# Nanobody design against a bacterial TfoX N-terminal domain-containing protein

Target sequence: MAYSEDIATHIRQALAHLPDVEEKKMFGGLAFMVNNKMCMTANANRMMCRIDPALHEEALQREGCTTVVMKGREYRGYVYIHADSLKTPADFDYWVSLAVDFNEKIKDA

Starting nanobody, numbered sequentially along the chain: QVQLQESGGGLVQAGGSLRLSCAASGRTFSDYDMGWFRQAPGTEREFVAAIEASDGATYYADSVKGRFTISIDKAKNTVYLQMNSLKPEDTAVYYCAARDAEDLDNFKEYWGQGTQVTVSS

Predicted complex (target, then binder):
């Protein structure tokens, strides 16, 4: 498997109540598309969340949270959370709530 | 845009080895995620192996783990799939793929034409 089954299972369960969730395999992970927009991903030993960019700096204060960087460019509103920082259901719930809240804001954009 | 061309397929006996190559032209590989997929007749295309551009992490389907190795030669703009201990079940058309990671909402993907691998018992 190219991603953590534990992380994927938690995300899947957390999003199970939503009507428009599609799982899309990526080269290095499993993307959870909500309302046809990327919401969260499960990777090998971390989780990615798409959150409100206005909350990006606040989110970085939490342990294990880092900015997604691609081709040397930082992506505001996209964060990785290392699996070591996802030890309790409350840890997951915090990030899930931020990702779902932002997805709801942008679903018709 | 990038064009991908696979080579190295063929007929091989079970237990044998092949090395597939995927050469890119048009643009360099520098920040693309690269992967290999395969499709046997009457089945859906399935994931085989991938290498991430960001940190070079490699991933394998359970069915090939320990037998196949993906690698990149950046100087030659080429990705490889070393296939060892081949089984008849590995018979398929193998496709090279690249994903541009720059736009995370739009998964722009590029695919090669495929190369046939046939493993006889």
């Amino acid at each position: 498997m190219a991603y953590s089954e534990d992380i994927a299972t938690h995300i899947r369960q957390a999003l199970a109540h939503l009507p428009d969730v599609e799982e899309k395999k990526m080269f290095g992970g499993l993307a959870f598309m909500v309302n046809n927009k990327m919401c969260m991903t499960a990777n090998a030993n971390r989780m990615m969340c798409r959150i409100d960019p206005a909350l990006h700096e606040e989110a970085l204060q939490r342990e294990g949270c880092t900015t997604v960087v691609m081709k040397g460019r930082e992506y505001r509103g996209y964060v990785y959370i290392h699996a070591d920082s996802l030890k309790t259901p409350a840890d997951f719930d915090y990030w899930v709530s931020l990702a779902v809240d932002f997805n709801e804001k942008i679903k018709d954009a | 845009q990038v064009q991908l061309q696979e080579s190295g397929g063929g007929l091989v006996q079970a237990g044998g080895s092949l090395r597939l190559s995927c050469a890119a032209s048009g643009r360099t590989f520098s920040d693309y995620d690269m992967g290999w997929f395969r499709q046997a007749p009457g089945t859906e295309r399935e994931f085989v192996a991938a290498i991430e551009a960001s940190d070079g992490a490699t991933y394998y389907a359970d069915s090939v783990k320990g037998r196949f190795t993906i690698s990149i030669d950046k100087a030659k703009n080429t990705v490889y799939l070393q296939m060892n201990s081949l089984k008849p079940e590995d018979t398929a058309v193998y496709y090279c793929a690249a994903r541009d990671a720059e736009d995370l909402d739009n998964f722009k993907e590029y695919w090669g034409q495929g190369t046939q691998v046939t493993v006889s018992s």

All structures and outcomes here are a model's predictions, and none has been checked by experiment.

## Round 1: Met34Ile and Asp100Ser

Predicted affinity was essentially unchanged by Met34Ile in the binder's CDR1 and Asp100Ser in CDR3. Neither this variant nor the starting design could be placed reliably on the target, and the start remained the incumbent.

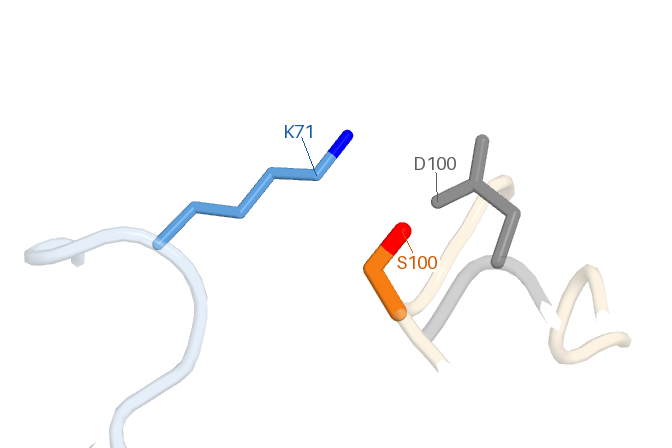
Asp100Ser with target Lys71, showing the old side chain in gray, the new in orange and target residues in blue. In every panel, a dashed line is a polar contact in that particular model; the text counts only contacts that most of the models share.

## Round 2: Met34Asn and Phe107Gly

Met34Asn with Phe107Gly performed about like the incumbent in silico and was not kept. Making a CDR1 residue polar and removing a CDR3 aromatic ring left the binding mode unresolved.

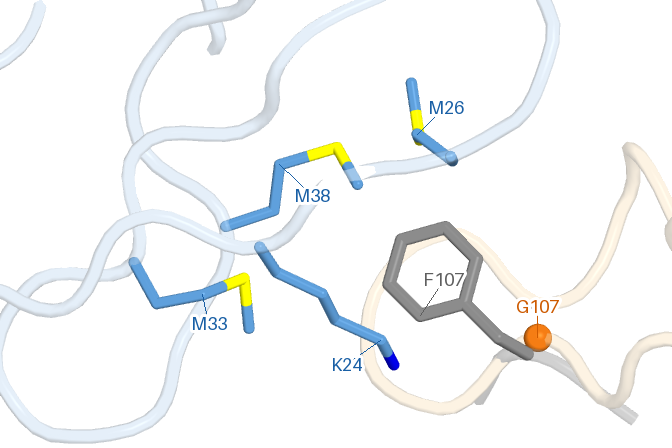
Phe107Gly with target Lys24, Met26, Met33 and Met38.

## Round 3: Gly35Arg and Asp105Thr

Gly35Arg and Asp105Thr were expected to reduce affinity and were dropped. They added a bulky cation to CDR1 and removed an acid from CDR3, but no dependable contacts were available to explain the loss.

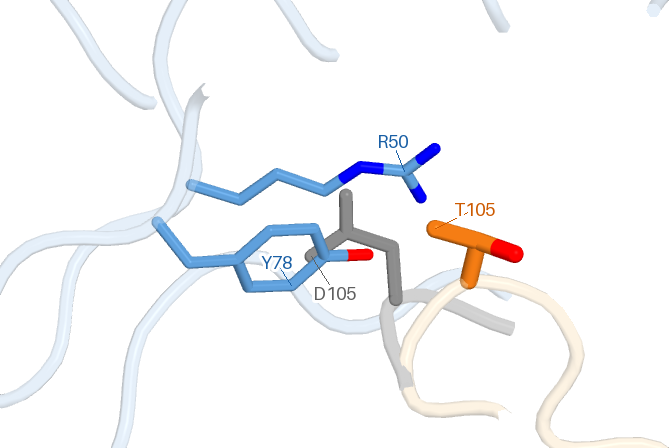
Asp105Thr with target Arg50 and Tyr78, the old binder overlaid on the new pose.

## Round 4: Ala50Asp and Leu104Gly

The modelled interaction got weaker with Ala50Asp in CDR2 and Leu104Gly in CDR3, so the incumbent stayed. The pose was again too uncertain to suggest a cause.

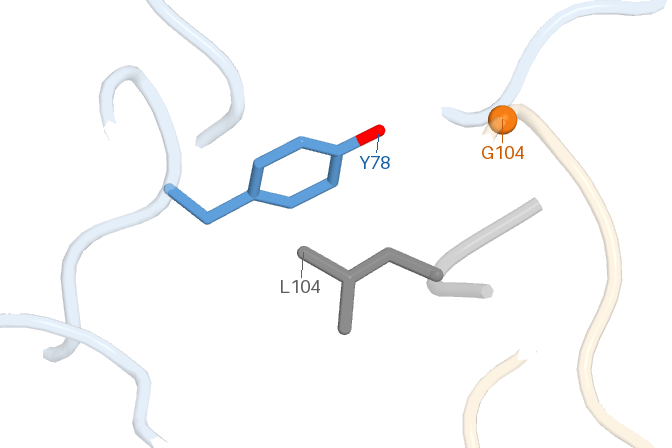
Leu104Gly with target Tyr78, the old binder overlaid on the new pose.

## Round 5: Ala50Glu and Phe107Val

Ala50Glu and Phe107Val left predicted affinity about level and were set aside. An acid in CDR2 and a smaller hydrophobic residue in CDR3 produced no settled pose.

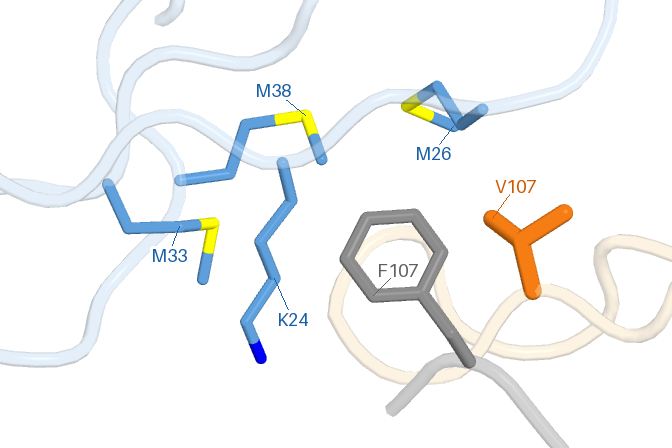
Phe107Val with target Lys24, Met26, Met33 and Met38.

## Round 6: Asp33Glu, Ala101Val and Phe107Pro

These changes made little difference in silico, and the incumbent stood. A credible pose did appear, with binder Glu33 (CDR1) against target Phe27, Val101 against target Met70 and Pro107 against target Met26.

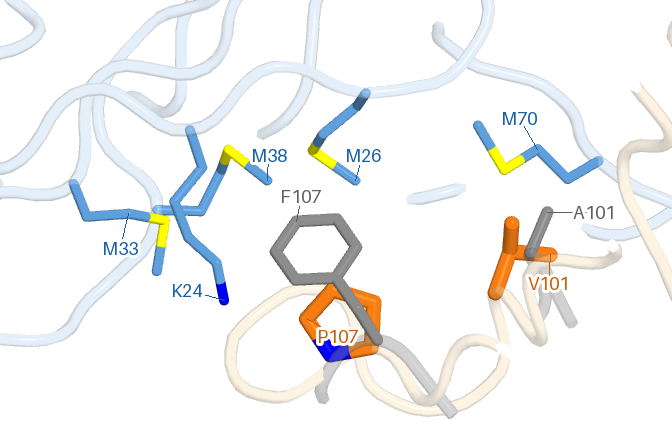
Phe107Pro and Ala101Val with target Met26, Met38 and Met70.

## Round 7: Arg99Glu, Ala101Ser and Leu104Thr

Predicted affinity was far higher with these CDR3 changes, and the variant became the incumbent. It had the well-defined pose that the start lacked. Binder Glu99 lay against target Met26 and Phe27 and hydrogen-bonded to the Phe27 backbone. Thr104 packed against target Met38 and Tyr78, hydrogen-bonding to the tyrosine, while Ser101 only grazed target Met26 and Met70.

Glutamate can accept a backbone hydrogen bond, which arginine's side chain cannot, and threonine offers a hydroxyl that leucine lacks. Both plausibly helped, though neither was tested alone.

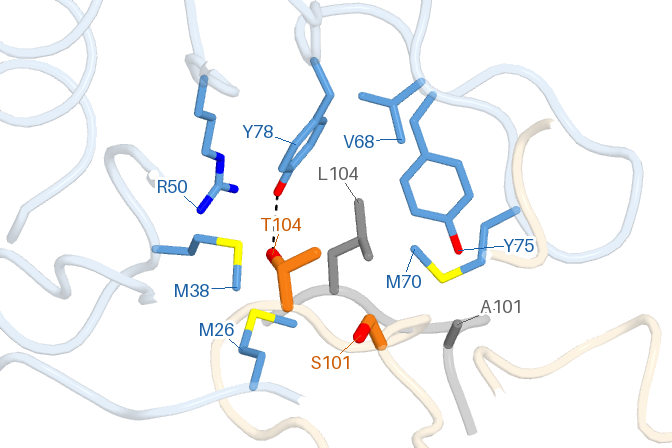
Leu104Thr and Ala101Ser with target Met26, Met38, Met70 and Tyr78.

## Round 8: Ser54Asp and Phe107Trp

Ser54Asp with Phe107Trp outperformed the incumbent in silico and replaced it. Binder Phe107 had rested on target Lys24, Met26 and Met38, and tryptophan extended that coverage to Ala31 and Met33. Its broad ring probably suited this methionine-rich strand surface. In CDR2, Asp54 merely brushed target Val69, as serine had, although a contribution from its charge could not be excluded.

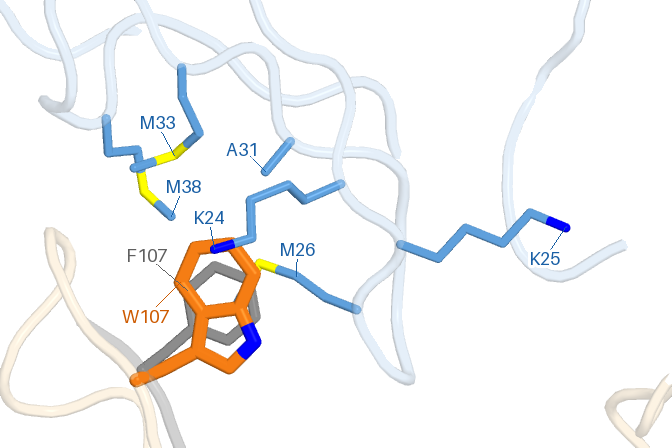
Phe107Trp with target Lys24, Met26, Ala31, Met33 and Met38.

## Round 9: Glu99His, Thr104Leu and Asp105Glu

The modelled interaction became much weaker with these CDR3 changes, which were rejected. The defined pose vanished, along with the hydrogen bonds from binder Glu99 and Thr104. Binder Asp105 had also packed against target Lys37, formed salt bridges with Lys37 and Arg50, and hydrogen-bonded to the Met38 backbone. Disturbing these polar anchors together probably unseated the loop.

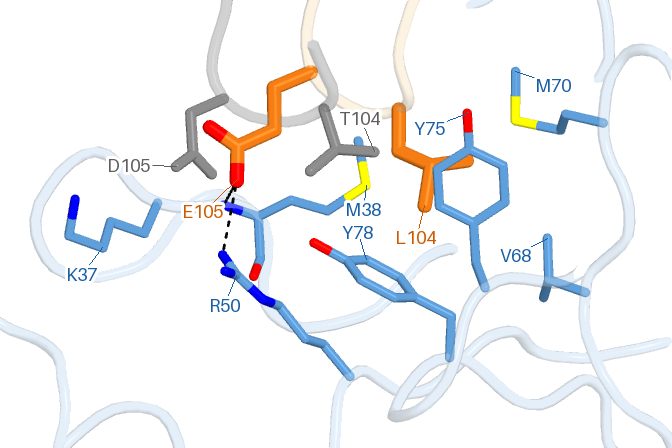
Asp105Glu and Thr104Leu with target Lys37, Met38, Arg50 and Tyr78.

## Round 10: Gly35Asp and Glu102Tyr

Gly35Asp and Glu102Tyr were expected to reduce affinity sharply and were discarded. No reliable pose remained. Binder Glu102 in CDR3 had formed salt bridges with target Lys71 and Arg73, which neutral tyrosine cannot do. Gly35 had just touched target Phe27, so aspartate may also have put charge beside a hydrophobic ring.

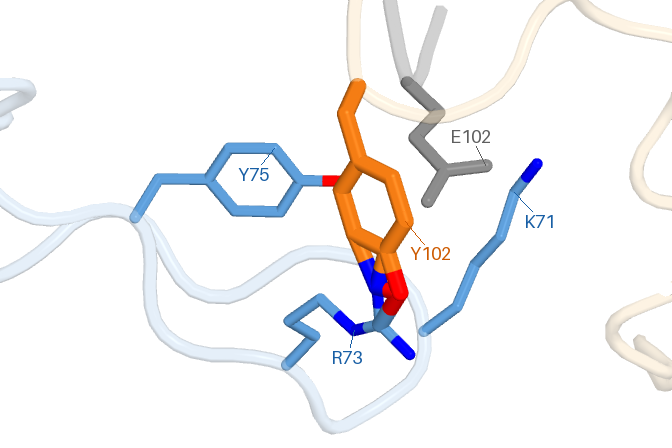
Glu102Tyr with target Lys71, Arg73 and Tyr75.

## Round 11: Glu99Lys and Thr104Leu

Glu99Lys with Thr104Leu badly underperformed in silico, leaving the incumbent in place. Binder Lys99 still lay against target Met26 and Phe27 but lost the backbone hydrogen bond. Leu104 packed against target Met70, Tyr75 and Tyr78, giving up Met38 and the hydrogen bond to Tyr78.

Elsewhere, binder Asp33 gained contact with target Phe27, Glu109 lost it, and Glu102 lost its salt bridge to target Arg73. Packing apparently could not replace the polar interactions.

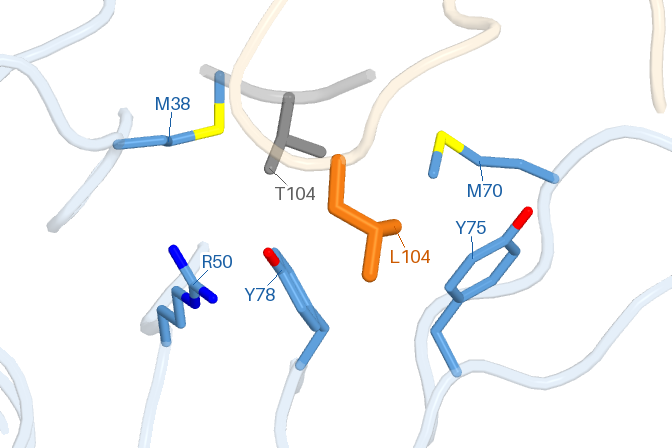
Thr104Leu with target Met38, Met70, Tyr75 and Tyr78.

## Round 12: Thr104Leu and Asp105Glu

Predicted affinity fell steeply with Thr104Leu and Asp105Glu, and neither was kept. Binder Leu104 touched target Met70 and Tyr78, again without the hydrogen bond. Glu105 still lay against target Lys37 and paired with Arg50, but lost the Lys37 salt bridge and the Met38 backbone bond, suggesting that the longer acid fitted poorly. A new backbone hydrogen bond between binder Glu102 and target Tyr75 did not compensate.

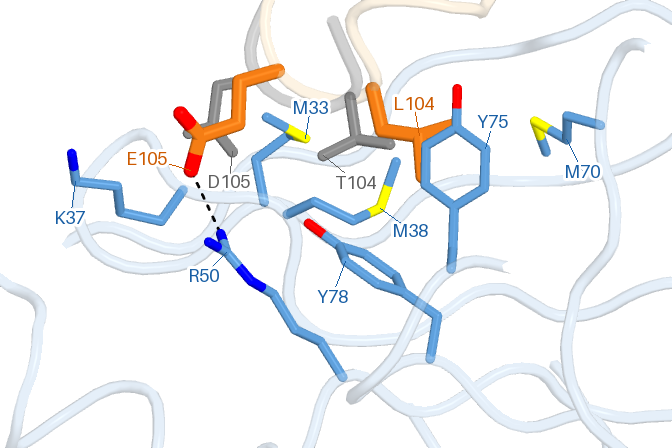
Thr104Leu and Asp105Glu with target Lys37, Met38, Arg50 and Tyr78.

## Round 13: Glu99Lys, Ser101Ala and Asp105Glu

This combination made the modelled interaction far weaker and was dropped. Binder Thr104 was intact, yet the pose became unreliable. Ser101 had made only marginal contact, so altering the anchors at 99 and 105 was the likelier cause.

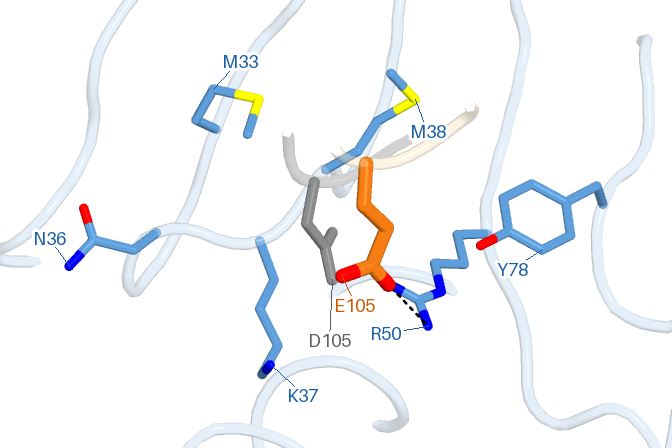
Asp105Glu with target Lys37, Met38 and Arg50.

## Round 14: Asp55Pro, Ser101Asp and Glu102Asp

Predicted affinity was much lower with these changes, so the incumbent held. Binder Asp102 kept the salt bridge to target Lys71 but lost the packing against it and the bridge to Arg73, perhaps for lack of reach. Binder Asp31 also left Lys71. Pro55 in CDR2 gave up a faint contact with target Arg46, and Asp101 grazed target Met26 and Met70 as serine had.

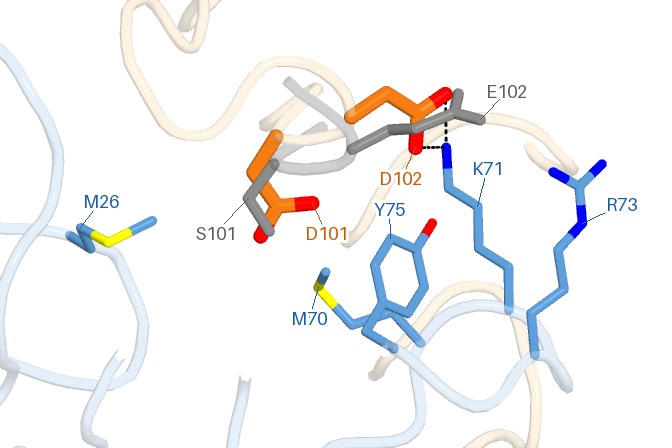
Glu102Asp and Ser101Asp with target Met26, Met70, Lys71 and Arg73.

## Round 15: Ala50Lys and Asp100Asn

Ala50Lys and Asp100Asn underperformed by a wide margin in silico and were rejected. The binder no longer held a clear pose. Its Asp100 had formed a salt bridge with target Lys71, which asparagine cannot make, and lysine may have crowded target Phe27, which Ala50 had lightly touched.

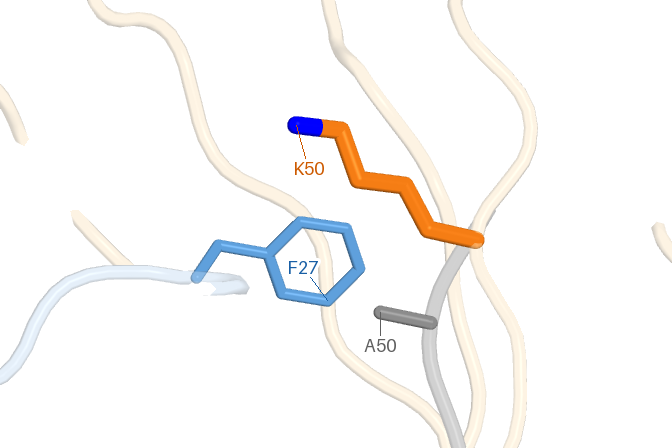
Ala50Lys with target Phe27.

## Round 16: Phe29Ile and Tyr59Val

Phe29Ile and Tyr59Val were expected to enhance affinity, giving a new incumbent. Binder residue 29 in CDR1 made no lasting target contact in either form. In CDR2, Tyr59 had rested on target Ala44, whereas Val59 met target Ala2. Binder Glu102 also gained a hydrogen bond to target Tyr75. The smaller side chains may have let the binder settle differently, but the contacts did not clearly explain the gain.

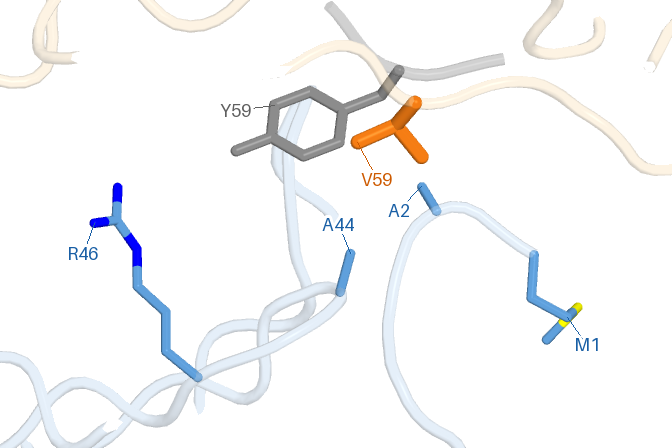
Tyr59Val with target Met1, Ala2, Ala44 and Arg46.

## Round 17: Asp55Gln and Ser101Asp

The modelled interaction weakened with Asp55Gln and Ser101Asp, which were not carried forward. In the incumbent, binder Asp55 now formed a salt bridge with target Arg46, which neutral glutamine only brushed. Asp101 pressed against target Met26 and Met70, probably poor neighbors for a charge, and binder Glu102 lost its hydrogen bond to target Tyr75.

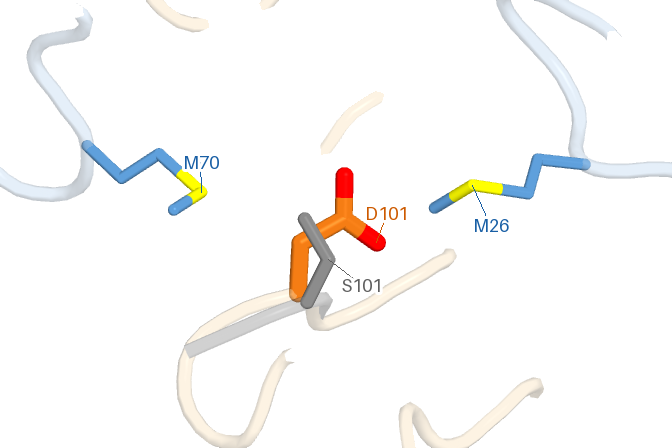
Ser101Asp with target Met26 and Met70.

## Round 18: Met34Phe, Gly35Ser and Asp54Asn

These changes gave far lower predicted affinity, and the incumbent was retained. Binder Asp54 had by now paired with target Arg46, and asparagine traded that salt bridge for a hydrogen bond to the target Val69 backbone. In CDR1, Phe34 lost methionine's slight contact with target Phe27, while Ser35 packed against that ring more closely than glycine had. Binder Val59 left target Ala2, and Glu102 lost its bond to target Tyr75. The lost charge pair was one plausible cause among several.

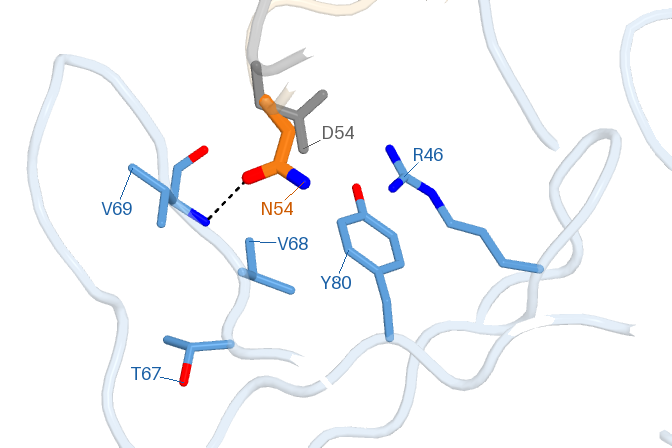
Asp54Asn with target Arg46, Val69 and Tyr80.

## Final design

The best design came from round 16 and carried Phe29Ile, Ser54Asp, Tyr59Val, Arg99Glu, Ala101Ser, Leu104Thr and Phe107Trp. It had a confidently modelled interface and far higher predicted affinity than the start.

Final sequence: QVQLQESGGGLVQAGGSLRLSCAASGRTISDYDMGWFRQAPGTEREFVAAIEADDGATVYADSVKGRFTISIDKAKNTVYLQMNSLKPEDTAVYYCAAEDSEDTDNWKEYWGQGTQVTVSS

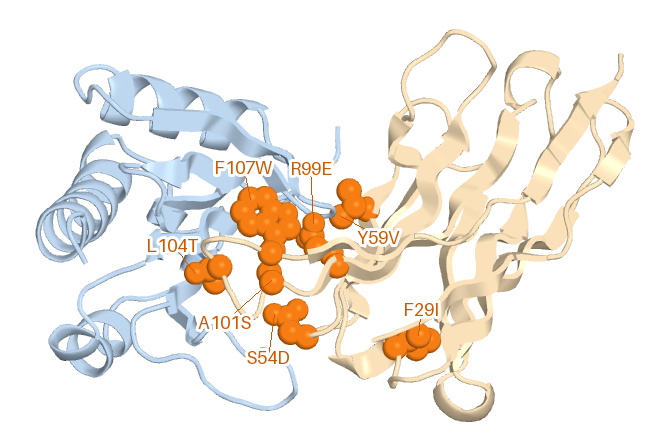
The final complex, with the target in pale blue, the binder in pale orange and side chains that differ from the start as orange spheres.

## What this target wants from a binder

The predictions favored acids facing the target's basic residues: binder Asp105 at Lys37 and Arg50, Asp100 and Glu102 at Lys71, and Glu52, Asp54 and Asp55 at Arg46. They also favored Glu99 bonding to the target Phe27 backbone, a small hydroxyl-bearing residue at 104 for target Tyr78, and a large aromatic at 107 over target Met26, Met33 and Met38. Binder Phe37, Ala97 and Glu109 surrounded target Phe27, while Phe47 and Val59 met target Ala2.

Changes always came in groups, so individual roles remained inferences. The predictions argued against neutralizing the contacting acids, lengthening Asp105, shortening Glu102, restoring leucine at 104, using lysine or histidine at 99, and placing charge at binder positions 35, 50 or 101 beside hydrophobic target residues.